The target was a histidine kinase from Bacteroidota, or possibly one domain of it.

Target sequence: MFNNYDFSGKKILIAEDERTNYLFLEALLKRTNAELIWAETGKSALEAVQKDASIDLILMDIKMPEMNGYEATHEIKKLRPNLPIIAQTAYALAGEKEKILGAGCDDYLSKPIMGKVLLEKIDHYINKK

Starting antibody Fv, numbered sequentially along each chain: VH: QVQLQESGPGLVKPSETLSLTCTVSGFSMEYAQIHWVRQAPGKGLEWLGVIWYGGSTKYNTPFTSRLTISVDTSKNQFSLKLSSVTAADTAVYYCARFVVNLLAHWGQGTLVTVSS VL: EIVLTQSPDFQSVTPKEKVTITCRASQSVGSNLHWYQQKPDQSPKLLIKHASSLESGIPSRFSGSGSGTDFTLTINSLEAEDAATYYCQQNTEWPFTFGQGTKLEIK

Backbone model:
């Protein structure tokens, strides 16, 4: 599968508690040359942002153990209001969408993740520097 | 339907404390982020500060010693207190909801005049 | 703090003309620059988000462009109802800041 996007020099944090879901996203992003960081919880995602100011974008799974994606987004946006956060959700109902965006996410993706849509959204936000 | 409504006394004496409330509805308070912005008559918009659900705040630097922003989640109310006011604090005060990286929803504003 | 400087401060314009308003940031804000319209005695209204994306319900005669430090709001065929003050705003970092405003009058 060819991908028309080049994210060389960009660092993407993937907050995802399930290895299979992470590997799927890694495969979709593999040919973009982005550096990928995996965080298995909302807490480890927050810690990653605290330790690395060079993170350019976050793919945030909303449902994670300990600190969920809403809580993590909330804390991260206090630190870096301009850091793009794209939520991943299994449920794109109107109430869920409002909560995702209200928590501070810049956008969202409904599962199952379509590679073209994922790459288009990342490109839109990651080049805003 | 998202709604924000500012309310307050309209007139405040110099050296006293200006107190305002912002009553909100139509969105989940759980992760709400409310900003306060003011506009002196004939002047531009001035950002005052922000409060998150749970009570965390950030204030614009000139106001750090005089400004308190708070939330009462049981009443869906956000409050602003500005102490030691002068005529320079005469302004329309707005509360606004920050969502999708934008000050997307604004209240109608309330004028506060600081006068003897 | 990021200072936003708009130009011009004031402009008197004829209906149907093209109007251009600029906003310059003292340091890069990427695309985190937004445009608001404020009519007399009204709250600010979001027009353009993220430098160039038109807000829902805003007429297509409005457009925005730019990134980094230099941004432009364009009204391609001015209507009388567009008489207002226009503000740019950044939220790249705390504190959030607004430009000083550009007042448009019809005439």
């Amino acid at each position: 599968m060819f991908n028309n996007y080049d994210f060389s020099g960009k660092k993407i944090l993937i907050a995802e508690d399930e290895r299979t879901n992470y590997l799927f996203l890694e495969a979709l992003l593999k040919r973009t040359n982005a550096e990928l960081i995996w965080a298995e919880t909302g807490k480890s995602a927050l810690e990653a942002v605290q330790k690395d100011a060079s993170i350019d974008l976050i793919l945030m799974d909303i449902k994670m153990p300990e600190m969920n994606g809403y809580e993590a987004t909330h804390e991260i946006k206090k630190l870096r209001p301009n850091l793009p956060i794209i939520a991943q959700t299994a449920y794109a109902l109107a109430g869920e969408k409002e909560k995702i965006l209200g928590a501070g996410c810049d956008d969202y993706l409904s599962k199952p993740i379509m590679g073209k849509v994922l790459l288009e959204k990342i490109d839109h936000y990651i080049n805003k520097k | 339907q998202v709604q924000l409504q500012e309310s307050g006394p309209g007139l405040v004496k110099p050296s006293e404390t200006l107190s305002l409330t912002c009553t909100v509805s139509g969105f989940s308070m759980e992760y709400a982020q409310i900003h306060w912005v003011r506009q002196a008559p004939g002047k531009g918009l001035e950002w005052l500060g922000v409060i998150w659900y749970g009570g965390s705040t950030k204030y614009n630097t000139p106001f750090t010693s005089r400004l308190t922003i708070s939330v009462d989640t049981s009443k869906n109310q956000f409050s602003l207190k500005l102490s030691s006011v002068t005529a320079a604090d005469t302004a329309v005060y707005y509360c606004a909801r920050f969502v999708v990286n934008l000050l997307a929803h604004w209240g109608q504003g309330t004028l506060v005049t600081v006068s003897s | 703090e990021i200072v936003l400087t708009q130009s011009p401060d004031f402009q008197s314009v004829t209906p149907k003309e093209k109007v251009t308003i600029t906003c310059r940031a003292s340091q890069s804000v990427g695309s985190n620059l937004h445009w608001y319209q404020q009519k007399p005695d009204q709250s600010p209204k979001l027009l353009i988000k993220h430098a160039s994306s038109l807000e829902s319900g805003i007429p297509s005669r409005f457009s925005g462009s730019g990134s980094g430090t230099d941004f432009t709001l364009t009204i391609n065929s001015l209507e009388a109802e567009d008489a207002a003050t226009y503000y740019c705003q950044q939220n790249t970092e705390w504190p959030f800041t607004f430009g000083q405003g550009t007042k448009l009058e019809i005439k």

All the structures and binding effects here were model predictions, so experiments might tell a different story.

## Step 1: Heavy 52 and 101

If heavy W52Y and heavy N101H were made, the prediction went, the binder would bind far worse. Heavy Trp52 had rested against target His74 and Lys78, while heavy Asn101 had only grazed target Lys77, Pro81 and Asp106. The variant could not be placed reliably, so I couldn't blame either mutation. The starting design remained the running best.

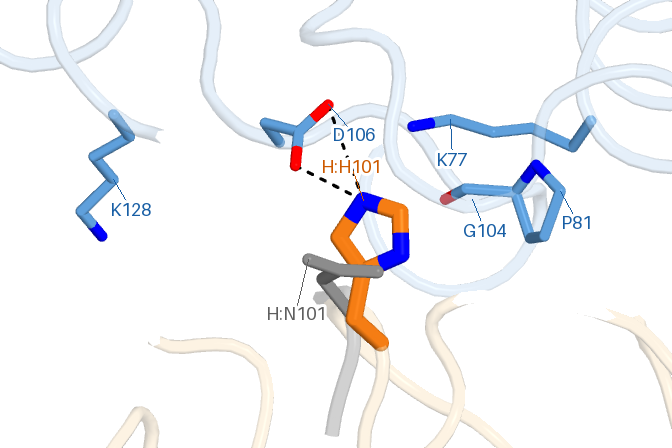
Heavy N101H is shown with the old side chain in gray, the new in orange, and target Lys77, Pro81 and Asp106 in blue. Each close-up shows one of several predicted models, with close polar atoms joined by dashes; the text goes by what most predictions agree on, which may be fewer bonds.

## Step 2: Heavy 28, light 91

Within the binder, heavy S28R and light N91E sharply decreased predicted affinity. The backbone of heavy Ser28 had hydrogen-bonded to target Glu98, and light Asn91 had brushed target Pro81 and Asn82. Both mutations added length and charge, but with no trustworthy complex, the cause stayed open. Neither was kept.

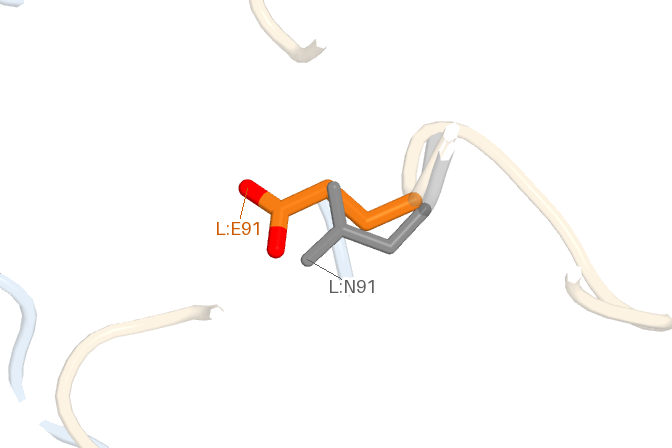
Light N91E is overlaid on the earlier pose, with no target residue near enough to draw.

## Step 3: Heavy 98, light 92

Computationally, the binder carrying heavy F98V and light T92N bound far more favorably than the running best, and replaced it. Heavy Phe98 had made no lasting contact, whereas valine lightly met target Leu101 and Gly102. Light Thr92 had skimmed target Asn82; asparagine settled against it with a hydrogen bond, as paired amides can. Heavy Tyr31 also gained hydrogen bonds to target Asn68 and His74. I couldn't divide the credit between the mutations.

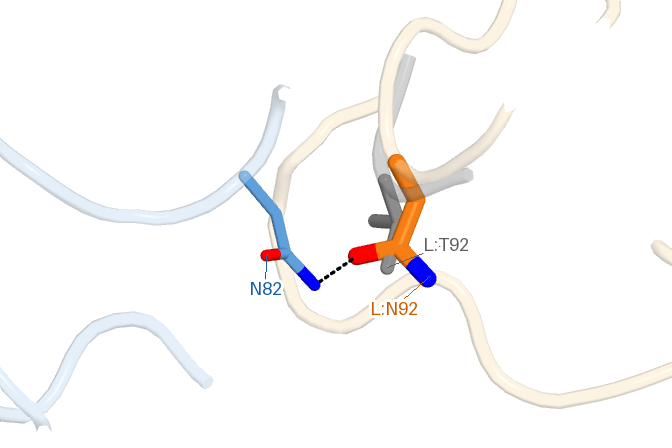
Light T92N appears beside target Asn82.

## Step 4: Heavy 52 and 58

The way I read the prediction, heavy W52Y with heavy K58N was a large loss for binding. The tyrosine still lay against target His74 and Lys78, but heavy Asn58 lost the lysine's contact with target Lys78. Perhaps a smaller ring and a shorter side chain covered that patch less well. Both were dropped.

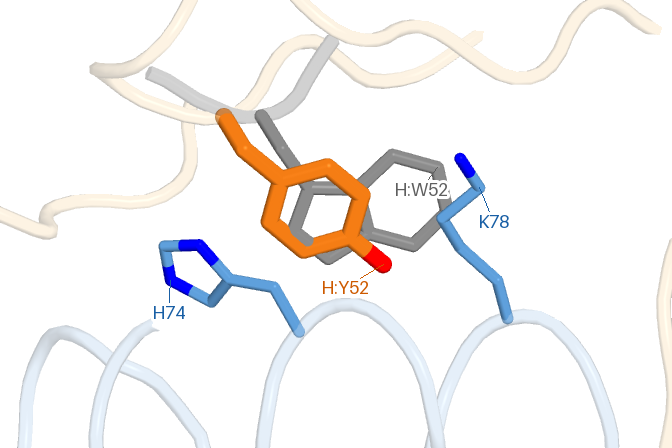
Heavy W52Y appears with target His74 and Lys78.

## Step 5: Light 92

Predicted binding after light N92Y was much weaker, so asparagine stayed. Tyrosine still touched target Asn82, but hydrogen-bonded through its backbone, where asparagine had used its side chain. Since this mutation came alone, I inferred that a compact amide suited the spot better than a bulky ring.

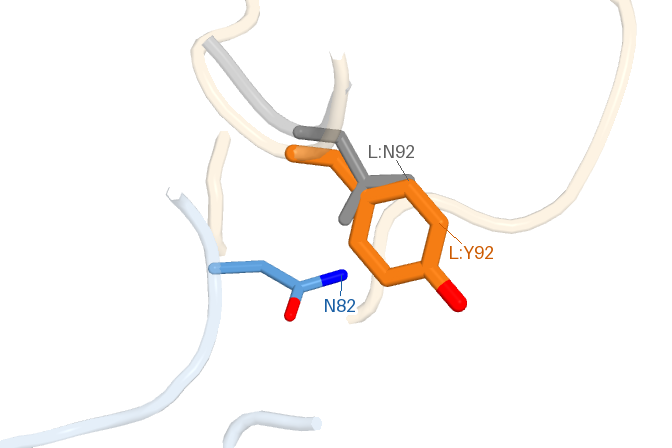
Light N92Y is drawn next to target Asn82.

## Step 6: Heavy 31 and 98

If heavy Y31E and heavy V98G were made, the binder was expected to bind far worse. Heavy Tyr31 had engaged target Asn68, Tyr70, His74 and Lys99, while heavy Val98 had made only glancing contact. Losing the ring or loosening the loop with glycine could have hurt, but no dependable structure emerged to tell me. The running best stood.

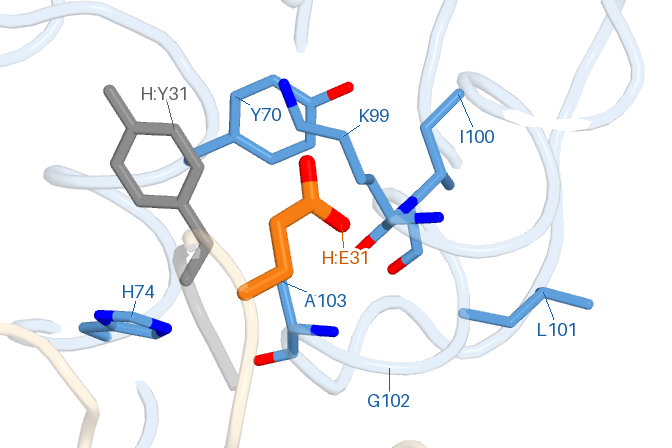
Heavy Y31E is overlaid on the earlier pose, near target Tyr70, His74 and Lys99.

## Step 7: Heavy 33

Within the binder, heavy Q33L increased predicted affinity, and it joined the running best. Glutamine had hardly reached target Gly102 and Ala103; leucine nestled against that alanine. Matching a hydrophobic side chain to a methyl group plausibly helped, even though light Phe96 lost contact with target Pro81.

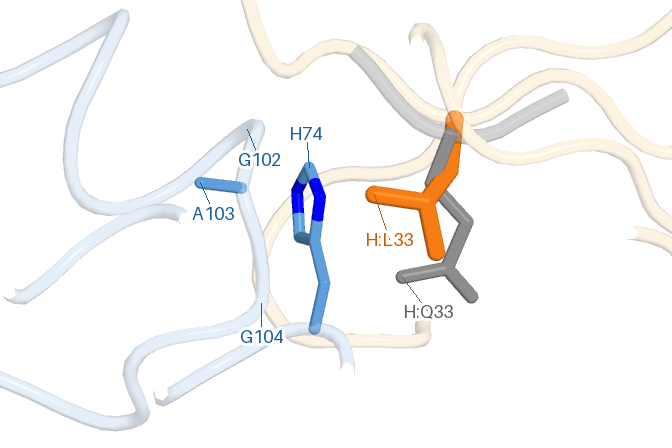
Heavy Q33L is shown with target His74, Gly102, Ala103 and Gly104.

## Step 8: Heavy 30

Computationally, the binder carrying heavy E30Y bound less favorably than the running best. Glutamate had formed a salt bridge with target Lys99, while tyrosine found no stable partner. The lost charge pairing was the likely cost, and glutamate stayed.

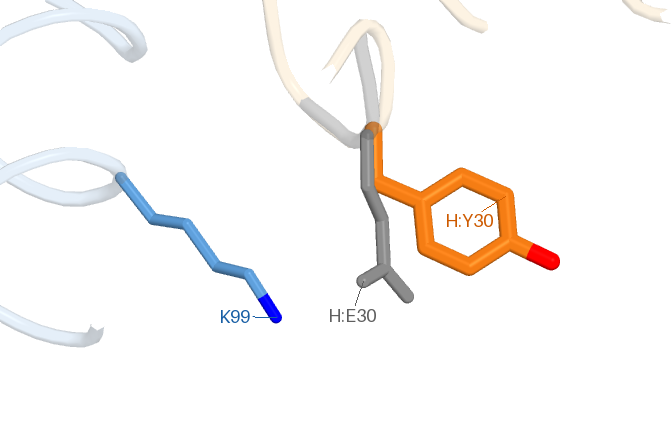
Heavy E30Y appears beside target Lys99.

## Step 9: Heavy 98, light 94

As I saw it, heavy V98T with light W94E was a large predicted loss for binding. Threonine kept valine's faint contacts. Light Trp94, however, had covered target Pro81 and hydrogen-bonded to the backbone of target Lys77 and Lys78; glutamate, lacking both ring and donor, did neither. Heavy Tyr31 and Leu33 lost contacts too. I suspected the missing tryptophan, though it wasn't tested alone. Neither mutation was kept.

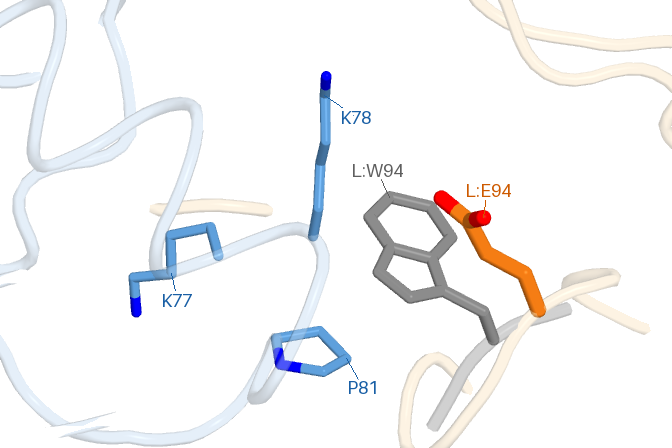
Light W94E is drawn with target Lys77, Lys78 and Pro81.

## Step 10: Heavy 52 and 99

Modelled binding after heavy W52Y and heavy V99I was weaker, and both were set aside. Tyrosine again met target His74 and Lys78, and isoleucine, like valine, only brushed target Leu101. Heavy Lys58 slipped off target Lys78, which hinted at a disturbed patch, but the contacts explained little more.

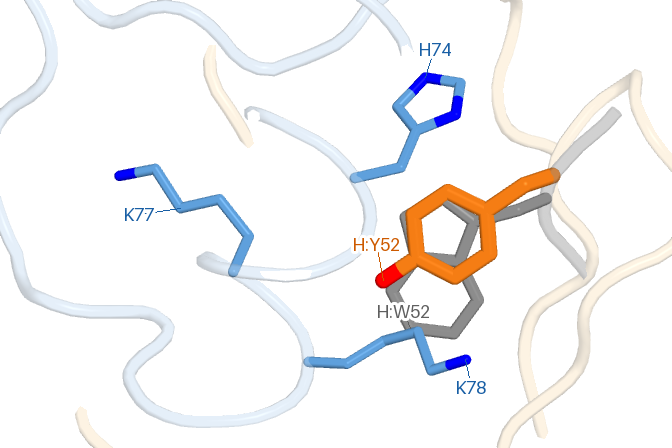
Heavy W52Y is shown near target His74, Lys77 and Lys78.

## Step 11: Heavy 58

If heavy K58N was made alone, the binder was predicted to bind worse, so lysine stayed. Its contact with target Lys78 vanished with the mutation. Two lysines may sound like poor partners, but their long hydrocarbon stems can lie together, and asparagine was probably too short. The larger loss in step 4 suggested that heavy W52Y had carried its own cost.

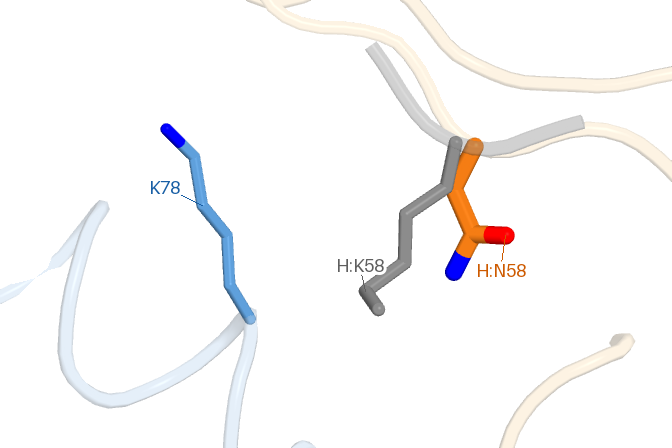
Heavy K58N appears beside target Lys78.

## Step 12: Heavy 97, light 91

Within the binder, heavy R97S and light N91L greatly decreased computed affinity. Serine lost the salt bridge that heavy Arg97 had made with target Glu98. The binder also sat differently, with light 91 now grazing target Lys51 instead of Pro81. The bridge may have anchored the orientation, although leucine could also have caused the shift. Both mutations were dropped.

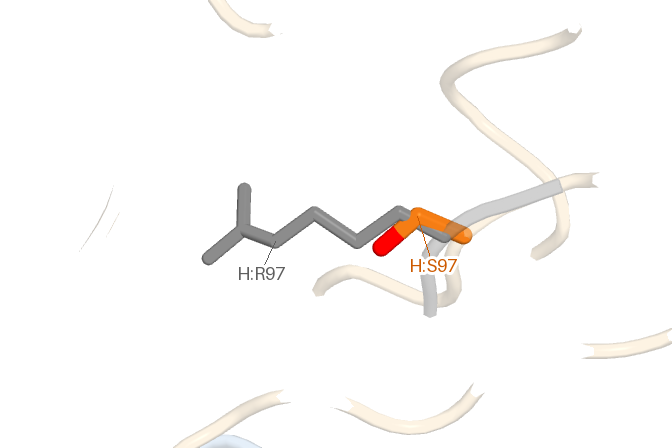
Heavy R97S is shown with the old binder overlaid on the new pose and no target residue in drawing range.

## Step 13: Heavy 52 and 58

Computationally, the binder carrying heavy W52I and heavy K58N bound far less favorably than the running best, which stood. The pair removed the ring facing target His74 and Lys78, along with the lysine that also met target Lys78. No reliable arrangement emerged, so I could only infer that this patch needed their coverage.

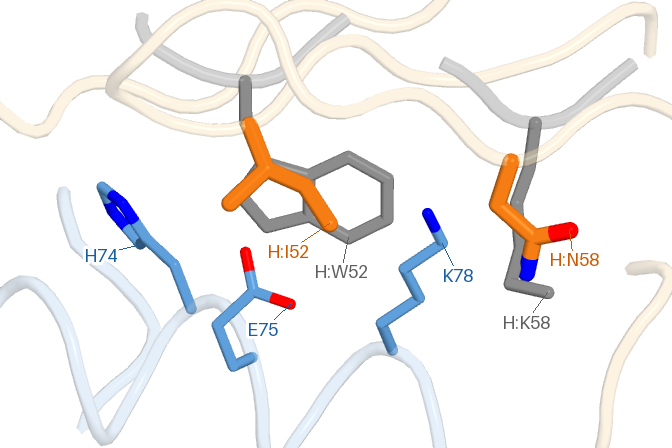
Heavy W52I and K58N appear with target His74, Glu75 and Lys78.

## Step 14: Heavy 100, light 91

To my eye, heavy V100I with light N91D was a non-event for predicted binding. Isoleucine kept valine's backbone hydrogen bond with target Leu101 and reached farther, to target Asp107 and Tyr108. Light Asp91 stayed marginal, like the asparagine before it. The added contacts brought no net benefit, for reasons I couldn't see, and neither mutation went forward.

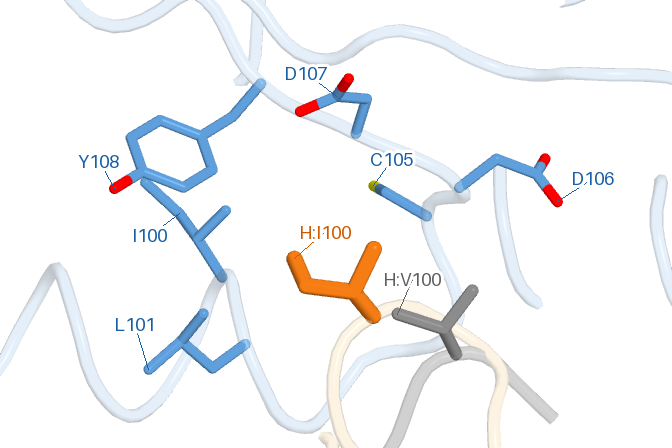
Heavy V100I is drawn with target Leu101, Asp106, Asp107 and Tyr108.

## Step 15: Heavy 101

Predicted binding after heavy N101W was about the same, so asparagine remained. It had skimmed target Lys77, Pro81 and Gly104; tryptophan pressed against these and target Asp106, and hydrogen-bonded to the proline's backbone. Burying polar groups may have offset that gain, but the contacts alone didn't explain the tie.

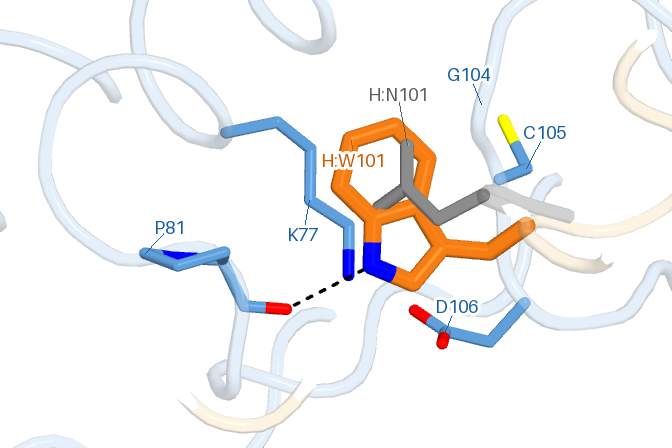
Heavy N101W appears among target Lys77, Pro81, Gly104 and Asp106.

## Step 16: Heavy 54 and 100

If heavy G54D and heavy V100L were made, the binder was predicted to bind better, and both were kept. Where glycine had lacked a partner, heavy Asp54 hydrogen-bonded to target His74, despite the like charge of target Glu75 nearby. Heavy Trp52 and Tyr53 gained interactions with that histidine as heavy Tyr31 released it. Heavy Leu100 preserved valine's contacts and added target Asp107. Either mutation, or both, could have been responsible.

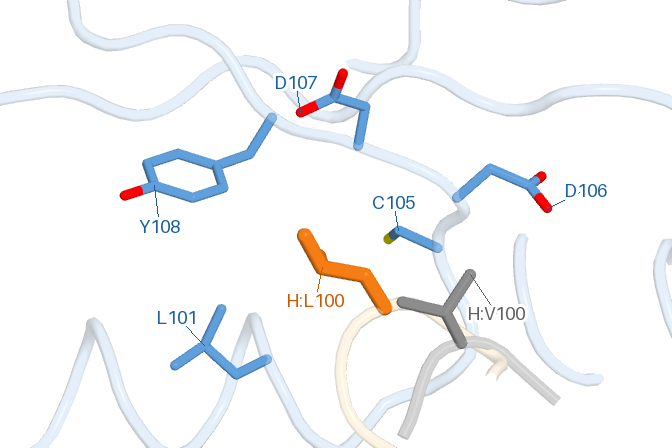
Heavy V100L is shown with target Leu101, Asp106 and Asp107.

## The overall best

The best design carried heavy Q33L, G54D, F98V and V100L with light T92N, and was predicted to bind far better than the start.

Final sequence: VH: QVQLQESGPGLVKPSETLSLTCTVSGFSMEYALIHWVRQAPGKGLEWLGVIWYDGSTKYNTPFTSRLTISVDTSKNQFSLKLSSVTAADTAVYYCARVVLNLLAHWGQGTLVTVSS VL: EIVLTQSPDFQSVTPKEKVTITCRASQSVGSNLHWYQQKPDQSPKLLIKHASSLESGIPSRFSGSGSGTDFTLTINSLEAEDAATYYCQQNNEWPFTFGQGTKLEIK

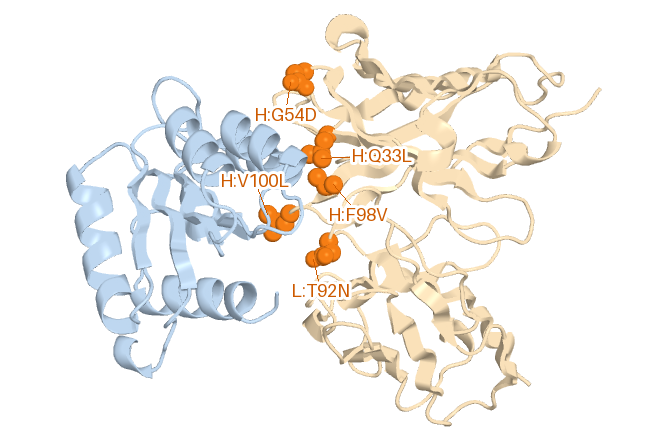
The final complex shows the target in pale blue, the binder in pale orange, and side chains differing from the start as orange spheres.

So what did this target want? The predictions favored complementary charges: heavy Glu30 for target Lys99, and heavy Arg97 for target Glu98. They favored aromatic rings at heavy Tyr31 against target Tyr70, heavy Trp52 against target His74 and Lys78, and light Trp94 against target Pro81. The evidence for the arginine and these rings came from paired mutations.

Single mutations made the clearest case for a hydrophobic leucine at heavy 33 beside target Ala103, a long lysine at heavy 58 along target Lys78, and a compact amide at light 92 facing target Asn82. The best model also placed aliphatic side chains at heavy 98 to 100 around target Leu101 and Gly102, and a hydrogen-bonding aspartate at heavy 54 by target His74.

The predictions argued against breaking the salt bridges, shrinking the rings or trading them for glutamate, and putting a bulky ring at light 92. Nor did they reward extra contact for its own sake, as tryptophan at heavy 101 showed.